An exposed, greasy patch is an awkward thing to bind. Its hydrocarbon side chains offer little sense of direction, while the polar groups around them give up their water only at a cost. That was the problem posed by our target, a bacterial anti-sigma factor antagonist, at a largely helical site where leucines, valines and isoleucines lay among hydroxyls and charges. All the structures and binding effects here were computed, and would need experiments to confirm them.

The target sequence was: MEIRRSDEGTQVTLSVKGEIEVYSLPEFSRQVEALLDGPATVVLDLEALDYIDSSGLGFLVTLHERMERQGQRLILANLRSHVTRVFKITRLDQILDIRSGNEASTGA

The starting nanobody was: QVQLQESGGGLVQAGGSLRLSCTASGRDSITLSMGWFRQAPGKEREFVATVLLFADNTDYADSVKGRFTISRDNAKNTVYLQMNSLKPEDTAVYYCAAASILHPSRVEDYQYWGQGTQVTVSS

A model of the two together, with the target as the first chain:
Amino acid sequence: MEIRRSDEGTQVTLSVKGEIEVYSLPEFSRQVEALLDGPATVVLDLEALDYIDSSGLGFLVTLHERMERQGQRLILANLRSHVTRVFKITRLDQILDIRSGNEASTGA
Amino acid sequence: QVQLQESGGGLVQAGGSLRLSCTASGRDSITLSMGWFRQAPGKEREFVATVLLFADNTDYADSVKGRFTISRDNAKNTVYLQMNSLKPEDTAVYYCAAASILHPSRVEDYQYWGQGTQVTVSS
Repeated sequence: MEIRRSDEGTQVTLSVKGEIEVYSLPEFSRQVEALLDGPATVVLDLEALDYIDSSGLGFLVTLHERMERQGQRLILANLRSHVTRVFKITRLDQILDIRSGNEASTGA
Repeated sequence: QVQLQESGGGLVQAGGSLRLSCTASGRDSITLSMGWFRQAPGKEREFVATVLLFADNTDYADSVKGRFTISRDNAKNTVYLQMNSLKPEDTAVYYCAAASILHPSRVEDYQYWGQGTQVTVSS
């Protein structure tokens, strides 16, 4: 798993490549948790995300709740179609803010 | 392909207590909840309790609220049902189940099922 960070004013984007699952979750968690009580918006650019398991899904739900308590927004952007299906099966697409590429931009 | 194994059923007098256990094995990337159902002879399988596997969120059928407690131990891949103040009407086969959605309460919300464990409460 590889993560790249880009800071744009009050927004931080983390671009994730590979998998978010039980073995990669500790590193992913560490990087995202460093952003709690920080930028107004955190965007996870998931264009290069190939796979996510139940541990990763559970973490994203918990992260969403923690960020809401801090007044922060979590946005999941550019999910690939097979990964998007996982969010629909679990109905997490009704909870999490999932957007296409242009919609995730905070410009304008 | 999740396999569920219940244990802890048996015979108990009314007012007594039992603790059911359900251990999950195998791999499934989409299981977010586990719960318990029960089926008395001649009746349909009914919801008892559910818990999220990544948080402490629980839900209970009205008939068991205040008497039954569901809990989890993720290190053991195990969910428990503590049943207190048991009544003869609690007599049933108890089934462990697992689901891919949050807060599932209907039989059709659950994809994986155990074989069941008998609980008998004598008057």

Numbering ran sequentially along each chain, with no antibody scheme. In the binder's CDR1, S29, I30 and T31 hydrogen-bonded through the backbone to target S54. Binder S29 also lay against target D53, and binder L32 against target S54 and T90. From CDR2, F54 covered target G58 and V61. From CDR3, I101 rested on target T90 and R91, L102 met target L92 and I95, and R106 sat near the like charge of target R91. Every mutation was made on the binder, starting from the best design so far, the baseline.

The first design combined D28N, S29Y, T31Q and F54Y, and was predicted to perform far worse than the baseline. No reliable pose emerged, so its new contacts were unknown. Tyrosine may have crowded CDR1 near target S54, or brought an unwelcome hydroxyl to target G58 and V61.

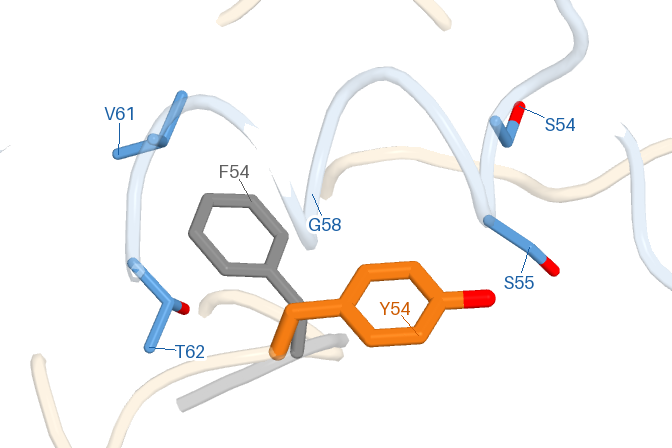
F54Y, laid onto the earlier pose, with the old side chain gray, the new one orange and target residues including G58 and V61 blue. These views use one predicted model apiece and draw its polar contacts as dashes; only those that persist from model to model count as bonds in the text.

Swapped into the baseline, T31V, L53T, S100A and L102Y boosted predicted binding. Binder Y102 kept leucine's packing on target L92 and I95, reached V61, and hydrogen-bonded to E65 and, backbone to backbone, to T90. A greasy ring with a polar tip plausibly suited this border between hydrocarbon and charge, although no mutation was isolated. Binder V31 kept its backbone bond, T53 had no lasting contact, and A100 only grazed target I89 and T90. Elsewhere, binder L32 gained target L92, binder D109 formed a salt bridge with target R91, and binder I101 left target T90. All four mutations were carried forward.

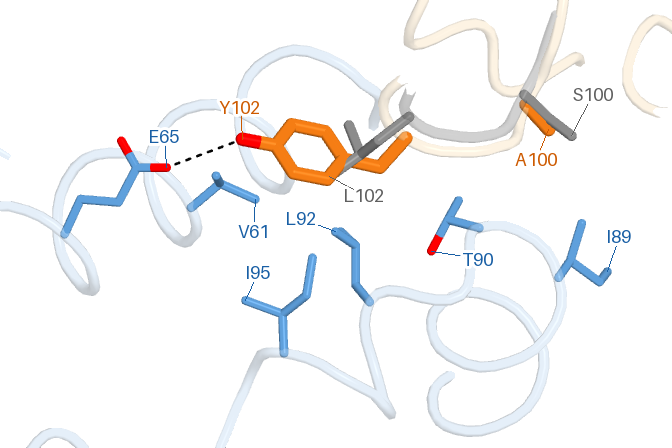
L102Y and S100A, with target V61, E65, I89, T90, L92 and I95.

With I30K, Y102F and D109G in place, predicted binding fell sharply, leaving no dependable pose. In the baseline, binder I30 lay against target D53, L57 and V86, a partly greasy setting where lysine's charge might have been costly. Phenylalanine also lacked a hydroxyl for target E65, and glycine could not pair with target R91.

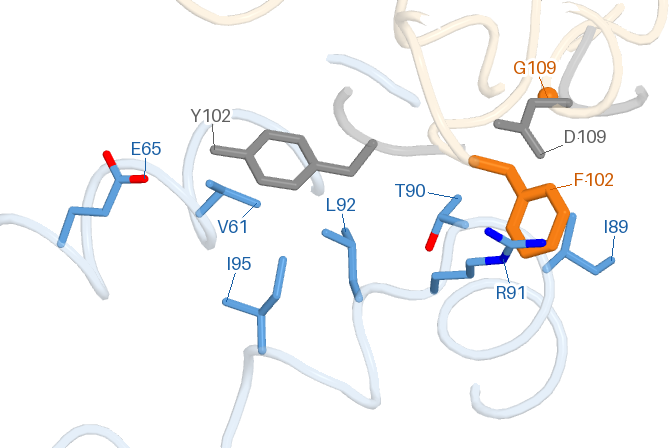
Y102F and D109G, overlaid on the earlier pose, near target E65 and R91.

Relative to the baseline, I30K, F54V and I101F greatly lowered predicted affinity. The complex could not be placed with confidence. Besides the repeated lysine, valine offered less surface to target G58 and V61, and phenylalanine put a rigid ring beside target R91. Any of these could have been responsible.

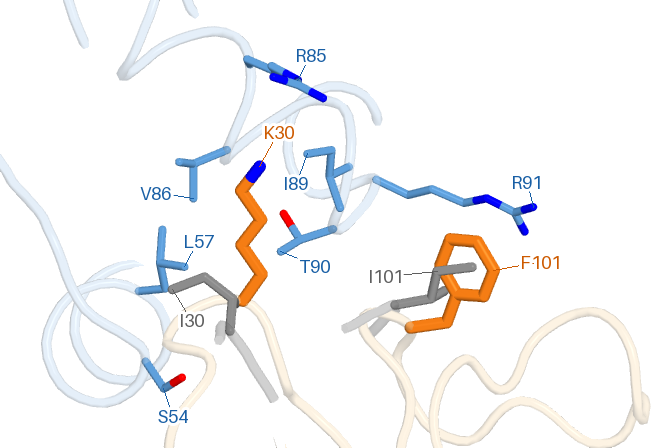
I30K and I101F on the earlier pose, with target L57, V86, T90 and R91.

The design carrying S29G, S33T and I101M was predicted to outperform the baseline. Binder G29 brushed target S54, as serine by then did, and T33 stayed without a steady partner. Binder M101 leaned on target R91 like isoleucine before it, while binder D109 lost its salt bridge. These contacts did not explain the gain, though flexible methionine may have fitted arginine's hydrocarbon stem better. This became the baseline.

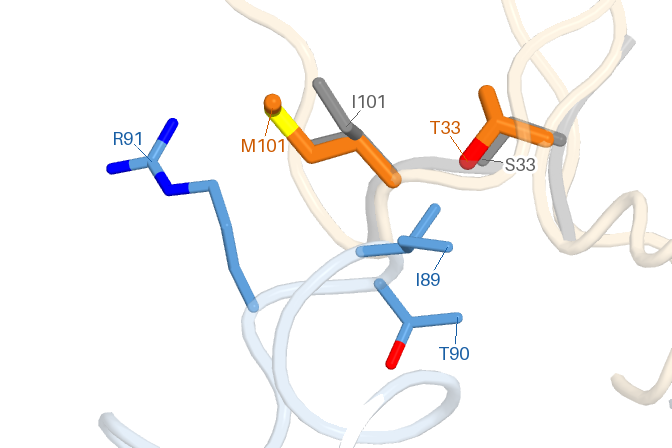
I101M and S33T, shown with target I89, T90 and R91.

Introducing L32I, A100V and Y102N severely impaired predicted binding, and no trustworthy pose was found. Binder L32 had nestled against target S54, T90 and L92, where isoleucine's earlier branch might have fitted poorly. Valine added bulk near target I89, and asparagine offered little to cover target V61, L92 and I95.

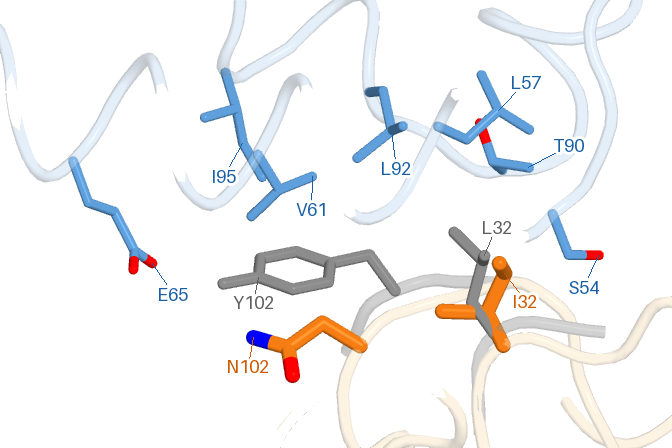
Y102N and L32I, superimposed on the earlier pose, among target S54, V61, T90, L92 and I95.

With I30L, A100S, M101L and Y102V, predicted binding dropped steeply. The pose was uncertain, but the chemistry suggested a cost: valine was too short to span target V61, E65 and I95 as tyrosine had. The leucines also reshaped the surfaces facing target L57 and R91, while serine merely restored a starting residue.

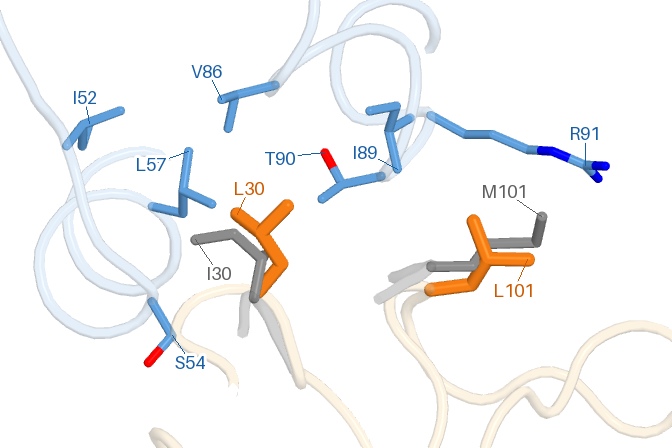
I30L and M101L, with target L57, V86, T90 and R91.

Against the same baseline, G29S, I30Y, L32N and M101Q reduced predicted affinity drastically, with no settled pose. Tyrosine may have been too large beside target L57 and V86. Asparagine put an amide where leucine had met target L92, and burying an amide without hydrogen-bond partners is generally expensive.

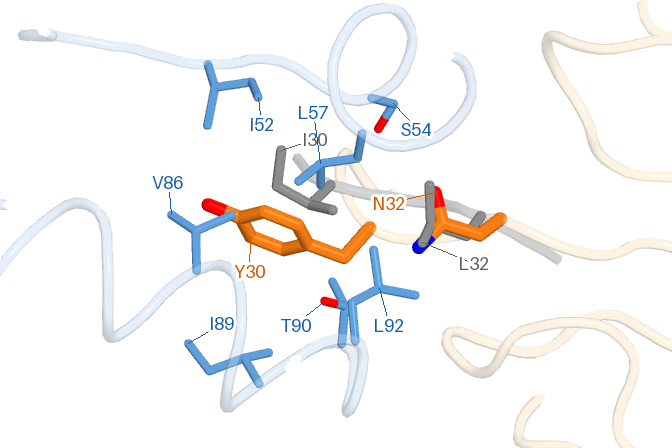
I30Y and L32N, with target S54, L57, V86, T90 and L92.

The G29W, L32V and Y102K design fared far worse in the prediction and gave no credible pose. Tryptophan replaced the smallest residue near target S54, and valine shortened the reach toward target L92. Lysine might in principle have paired with target E65, but had no ring for the hydrophobic surface alongside.

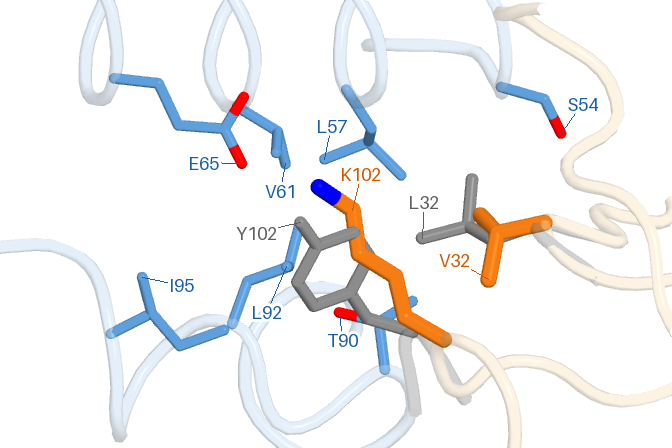
Y102K and L32V, placed on the earlier pose, near target V61, E65, T90 and L92.

Substituting I30T, V31L, L32Y and Y102L greatly weakened predicted binding, leaving the pose unresolved. Threonine brought polarity toward target L57 and V86, and tyrosine brought bulk toward target T90. Leucine at binder position 102 gave up the bond to target E65, but had supported a pose at the start, so the CDR1 mutations probably contributed.

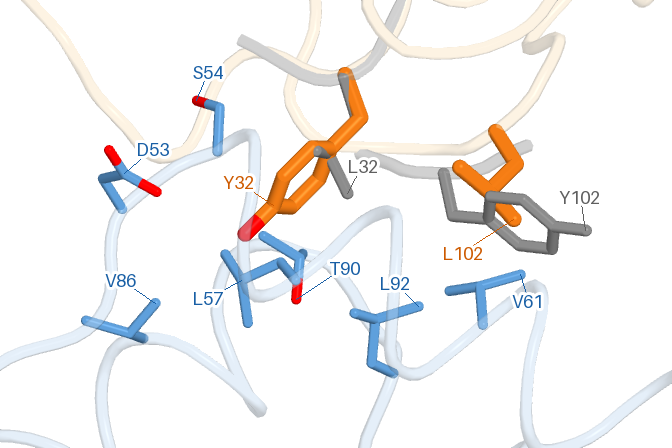
Y102L and L32Y on the earlier pose, with target L57, V61, T90 and L92.

With L32F, F54M, A100L and Y102V installed, predicted binding fell a long way. No pose was convincing. The mutations took rings away from target V61 and added bulk near target T90. All the new side chains were hydrophobic, which suggested that greasiness needed the appropriate shape.

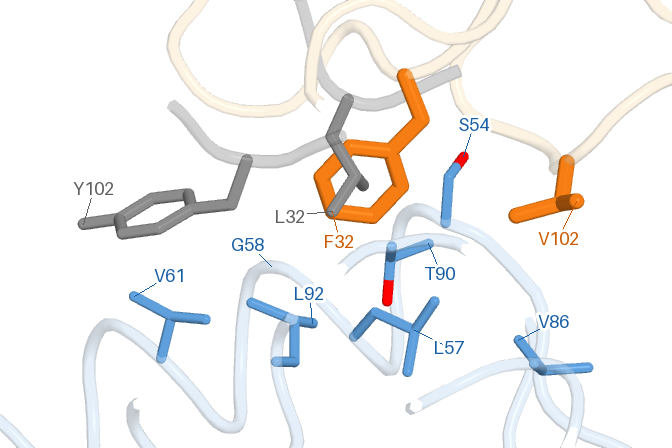
L32F and Y102V, with target S54, L57, V61, T90 and L92.

Compared with the baseline, I30E, L32F and D109Y lowered predicted affinity markedly, again without a reliable pose. Glutamate would have faced both the like charge of target D53 and the hydrocarbon of L57 and V86, and phenylalanine may have crowded target T90. Binder D109 no longer had a steady contact to lose.

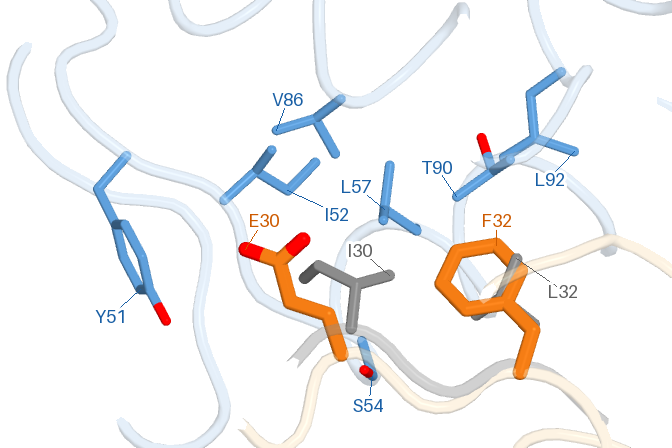
L32F and I30E, laid onto the earlier pose, near target S54, L57, V86 and L92.

The design with G29F, L32Y, F54M and A100G was expected to perform much worse, and its placement was uncertain. New rings in CDR1 may have obstructed the approach to target S54. Methionine gave up the flat face that had lain over target G58, where the lack of a side chain left room for a ring.

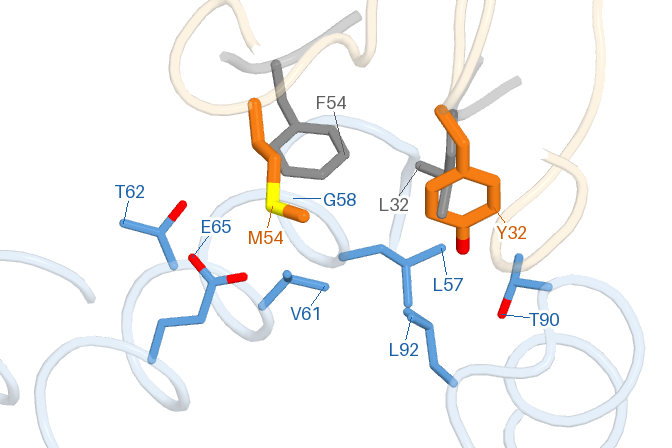
L32Y and F54M, overlaid on the earlier pose, with target G58, V61, T90 and L92.

Brought into the baseline, I30H, A100N and Y102H badly impaired predicted binding, with no firm pose. Each added polarity near a hydrophobic part of the target: L57 and V86, then I89, then L92 and I95. Histidine kept a ring at binder position 102, but a smaller one that would be harder to strip of water.

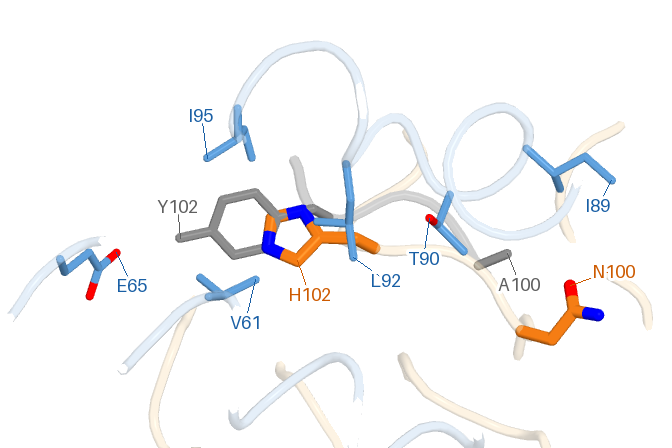
Y102H and A100N, with target V61, E65, I89, T90, L92 and I95.

With G29S, Y102W and H103D in place, predicted binding stayed about level. Binder W102 kept the packing on target L92 and I95 and the backbone bond to T90. It lost target V61 and E65, but lay against R91 and hydrogen-bonded to its backbone. Binder D103, where histidine had lacked a steady partner, packed and formed a salt bridge with target R91, while binder S29 only grazed target S54. Gains may have offset losses, so the E65 bond appeared replaceable. The baseline was kept.

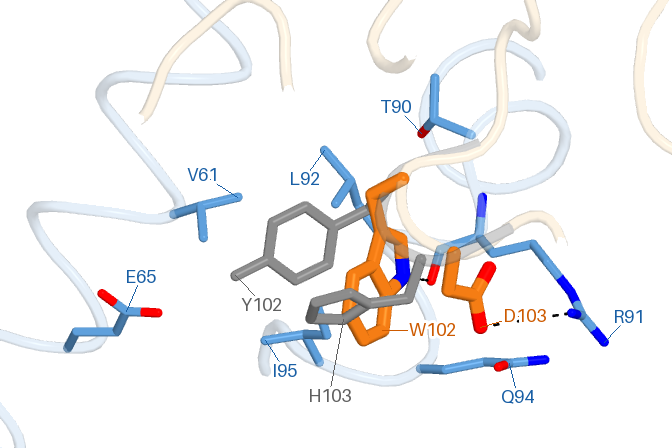
Y102W and H103D, with target V61, E65, T90, R91, L92 and I95.

Measured against the baseline in the model, V31T, F54H, Y102R and D109G cut affinity sharply and gave no dependable pose. Histidine and arginine brought polarity and charge to the surface around target V61, which perhaps outweighed any attraction between arginine and target E65. Threonine was a return to the starting residue.

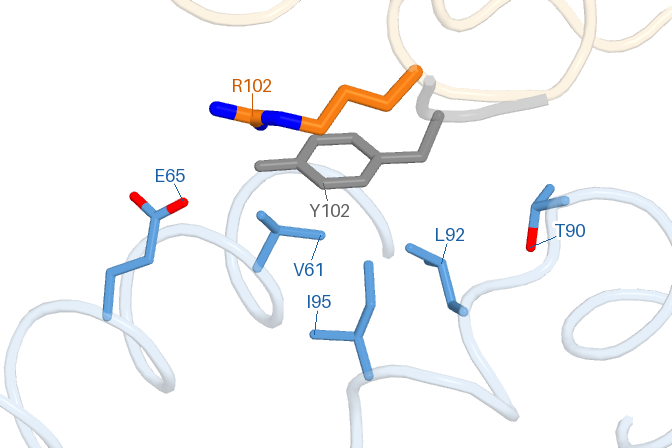
Y102R on the earlier pose, with target V61, E65, L92 and I95.

The V31I, L32D and Y102F design was predicted to bind far less well, with no confident placement. Aspartate put a charge where leucine had touched target L92, a likely penalty. Phenylalanine again dropped the hydroxyl that had met target E65, but the accompanying mutations hid whatever that cost.

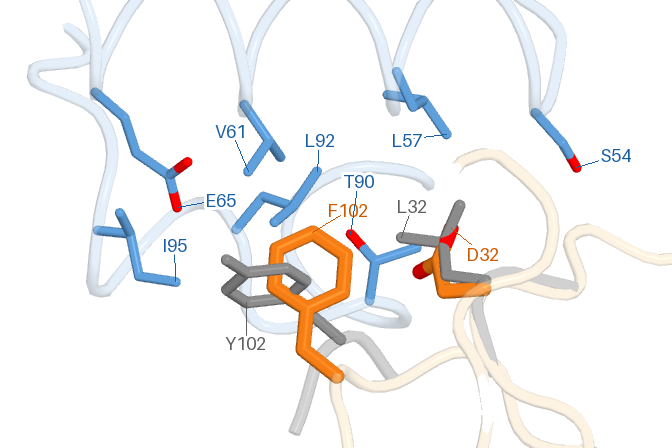
Y102F and L32D, superimposed on the earlier pose, near target S54, E65, T90 and L92.

Exchanged into the baseline, I30L, V31I and M101L strongly impaired predicted binding, and no reliable pose remained. All were conservative, and the old contacts did not explain so large a loss. Perhaps the fit against target L57, V86 or R91 depended on exact branching, or the CDR1 backbone shifted away from target S54.

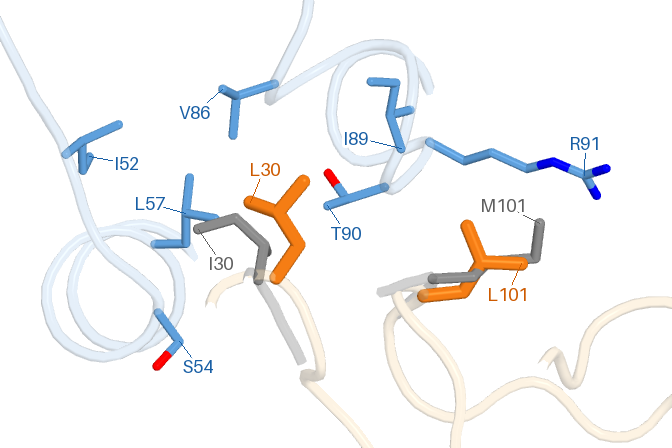
I30L and M101L, with target S54, L57, V86 and R91.

The best design overall was therefore the fifth, carrying S29G, T31V, S33T, L53T, S100A, I101M and L102Y. It was predicted to bind far better than the start, with moderate confidence in its interface.

Its sequence was: QVQLQESGGGLVQAGGSLRLSCTASGRDGIVLTMGWFRQAPGKEREFVATVLTFADNTDYADSVKGRFTISRDNAKNTVYLQMNSLKPEDTAVYYCAAAAMYHPSRVEDYQYWGQGTQVTVSS

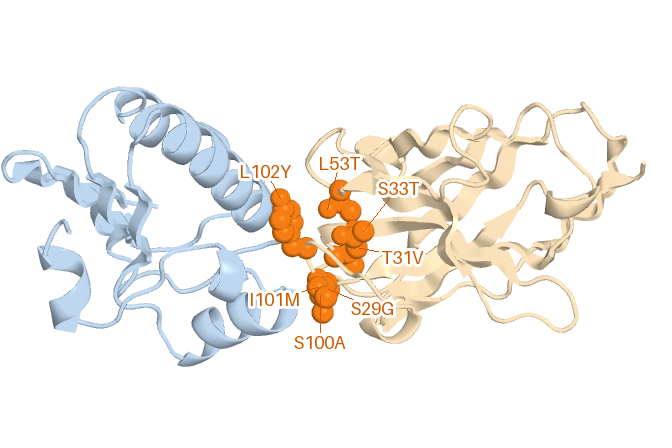
The final complex, with the target pale blue, the binder pale orange and side chains that differ from the start as orange spheres.

So what did this target want? The predictions favored closely fitted aliphatic side chains in CDR1: I30 against target D53, L57 and V86, and L32 against target S54, T90 and L92, with the backbone of binder V31 bonded to target S54. They favored a nonpolar ring, binder F54, over target G58 and V61, and a flexible chain, binder M101, along target R91. At binder position 102 they favored a large aromatic able to hydrogen-bond, covering target L92 and I95 while its backbone held T90. Tyrosine served there, and tryptophan did about as well alongside D103 and S29.

The predictions also favored keeping binder positions 29 and 100 small, and avoiding charge, added polarity or altered shape at binder positions 30, 32 and 54. Salt bridges to target R91 appeared optional. Because mutations always came in groups, each of these preferences remained an inference.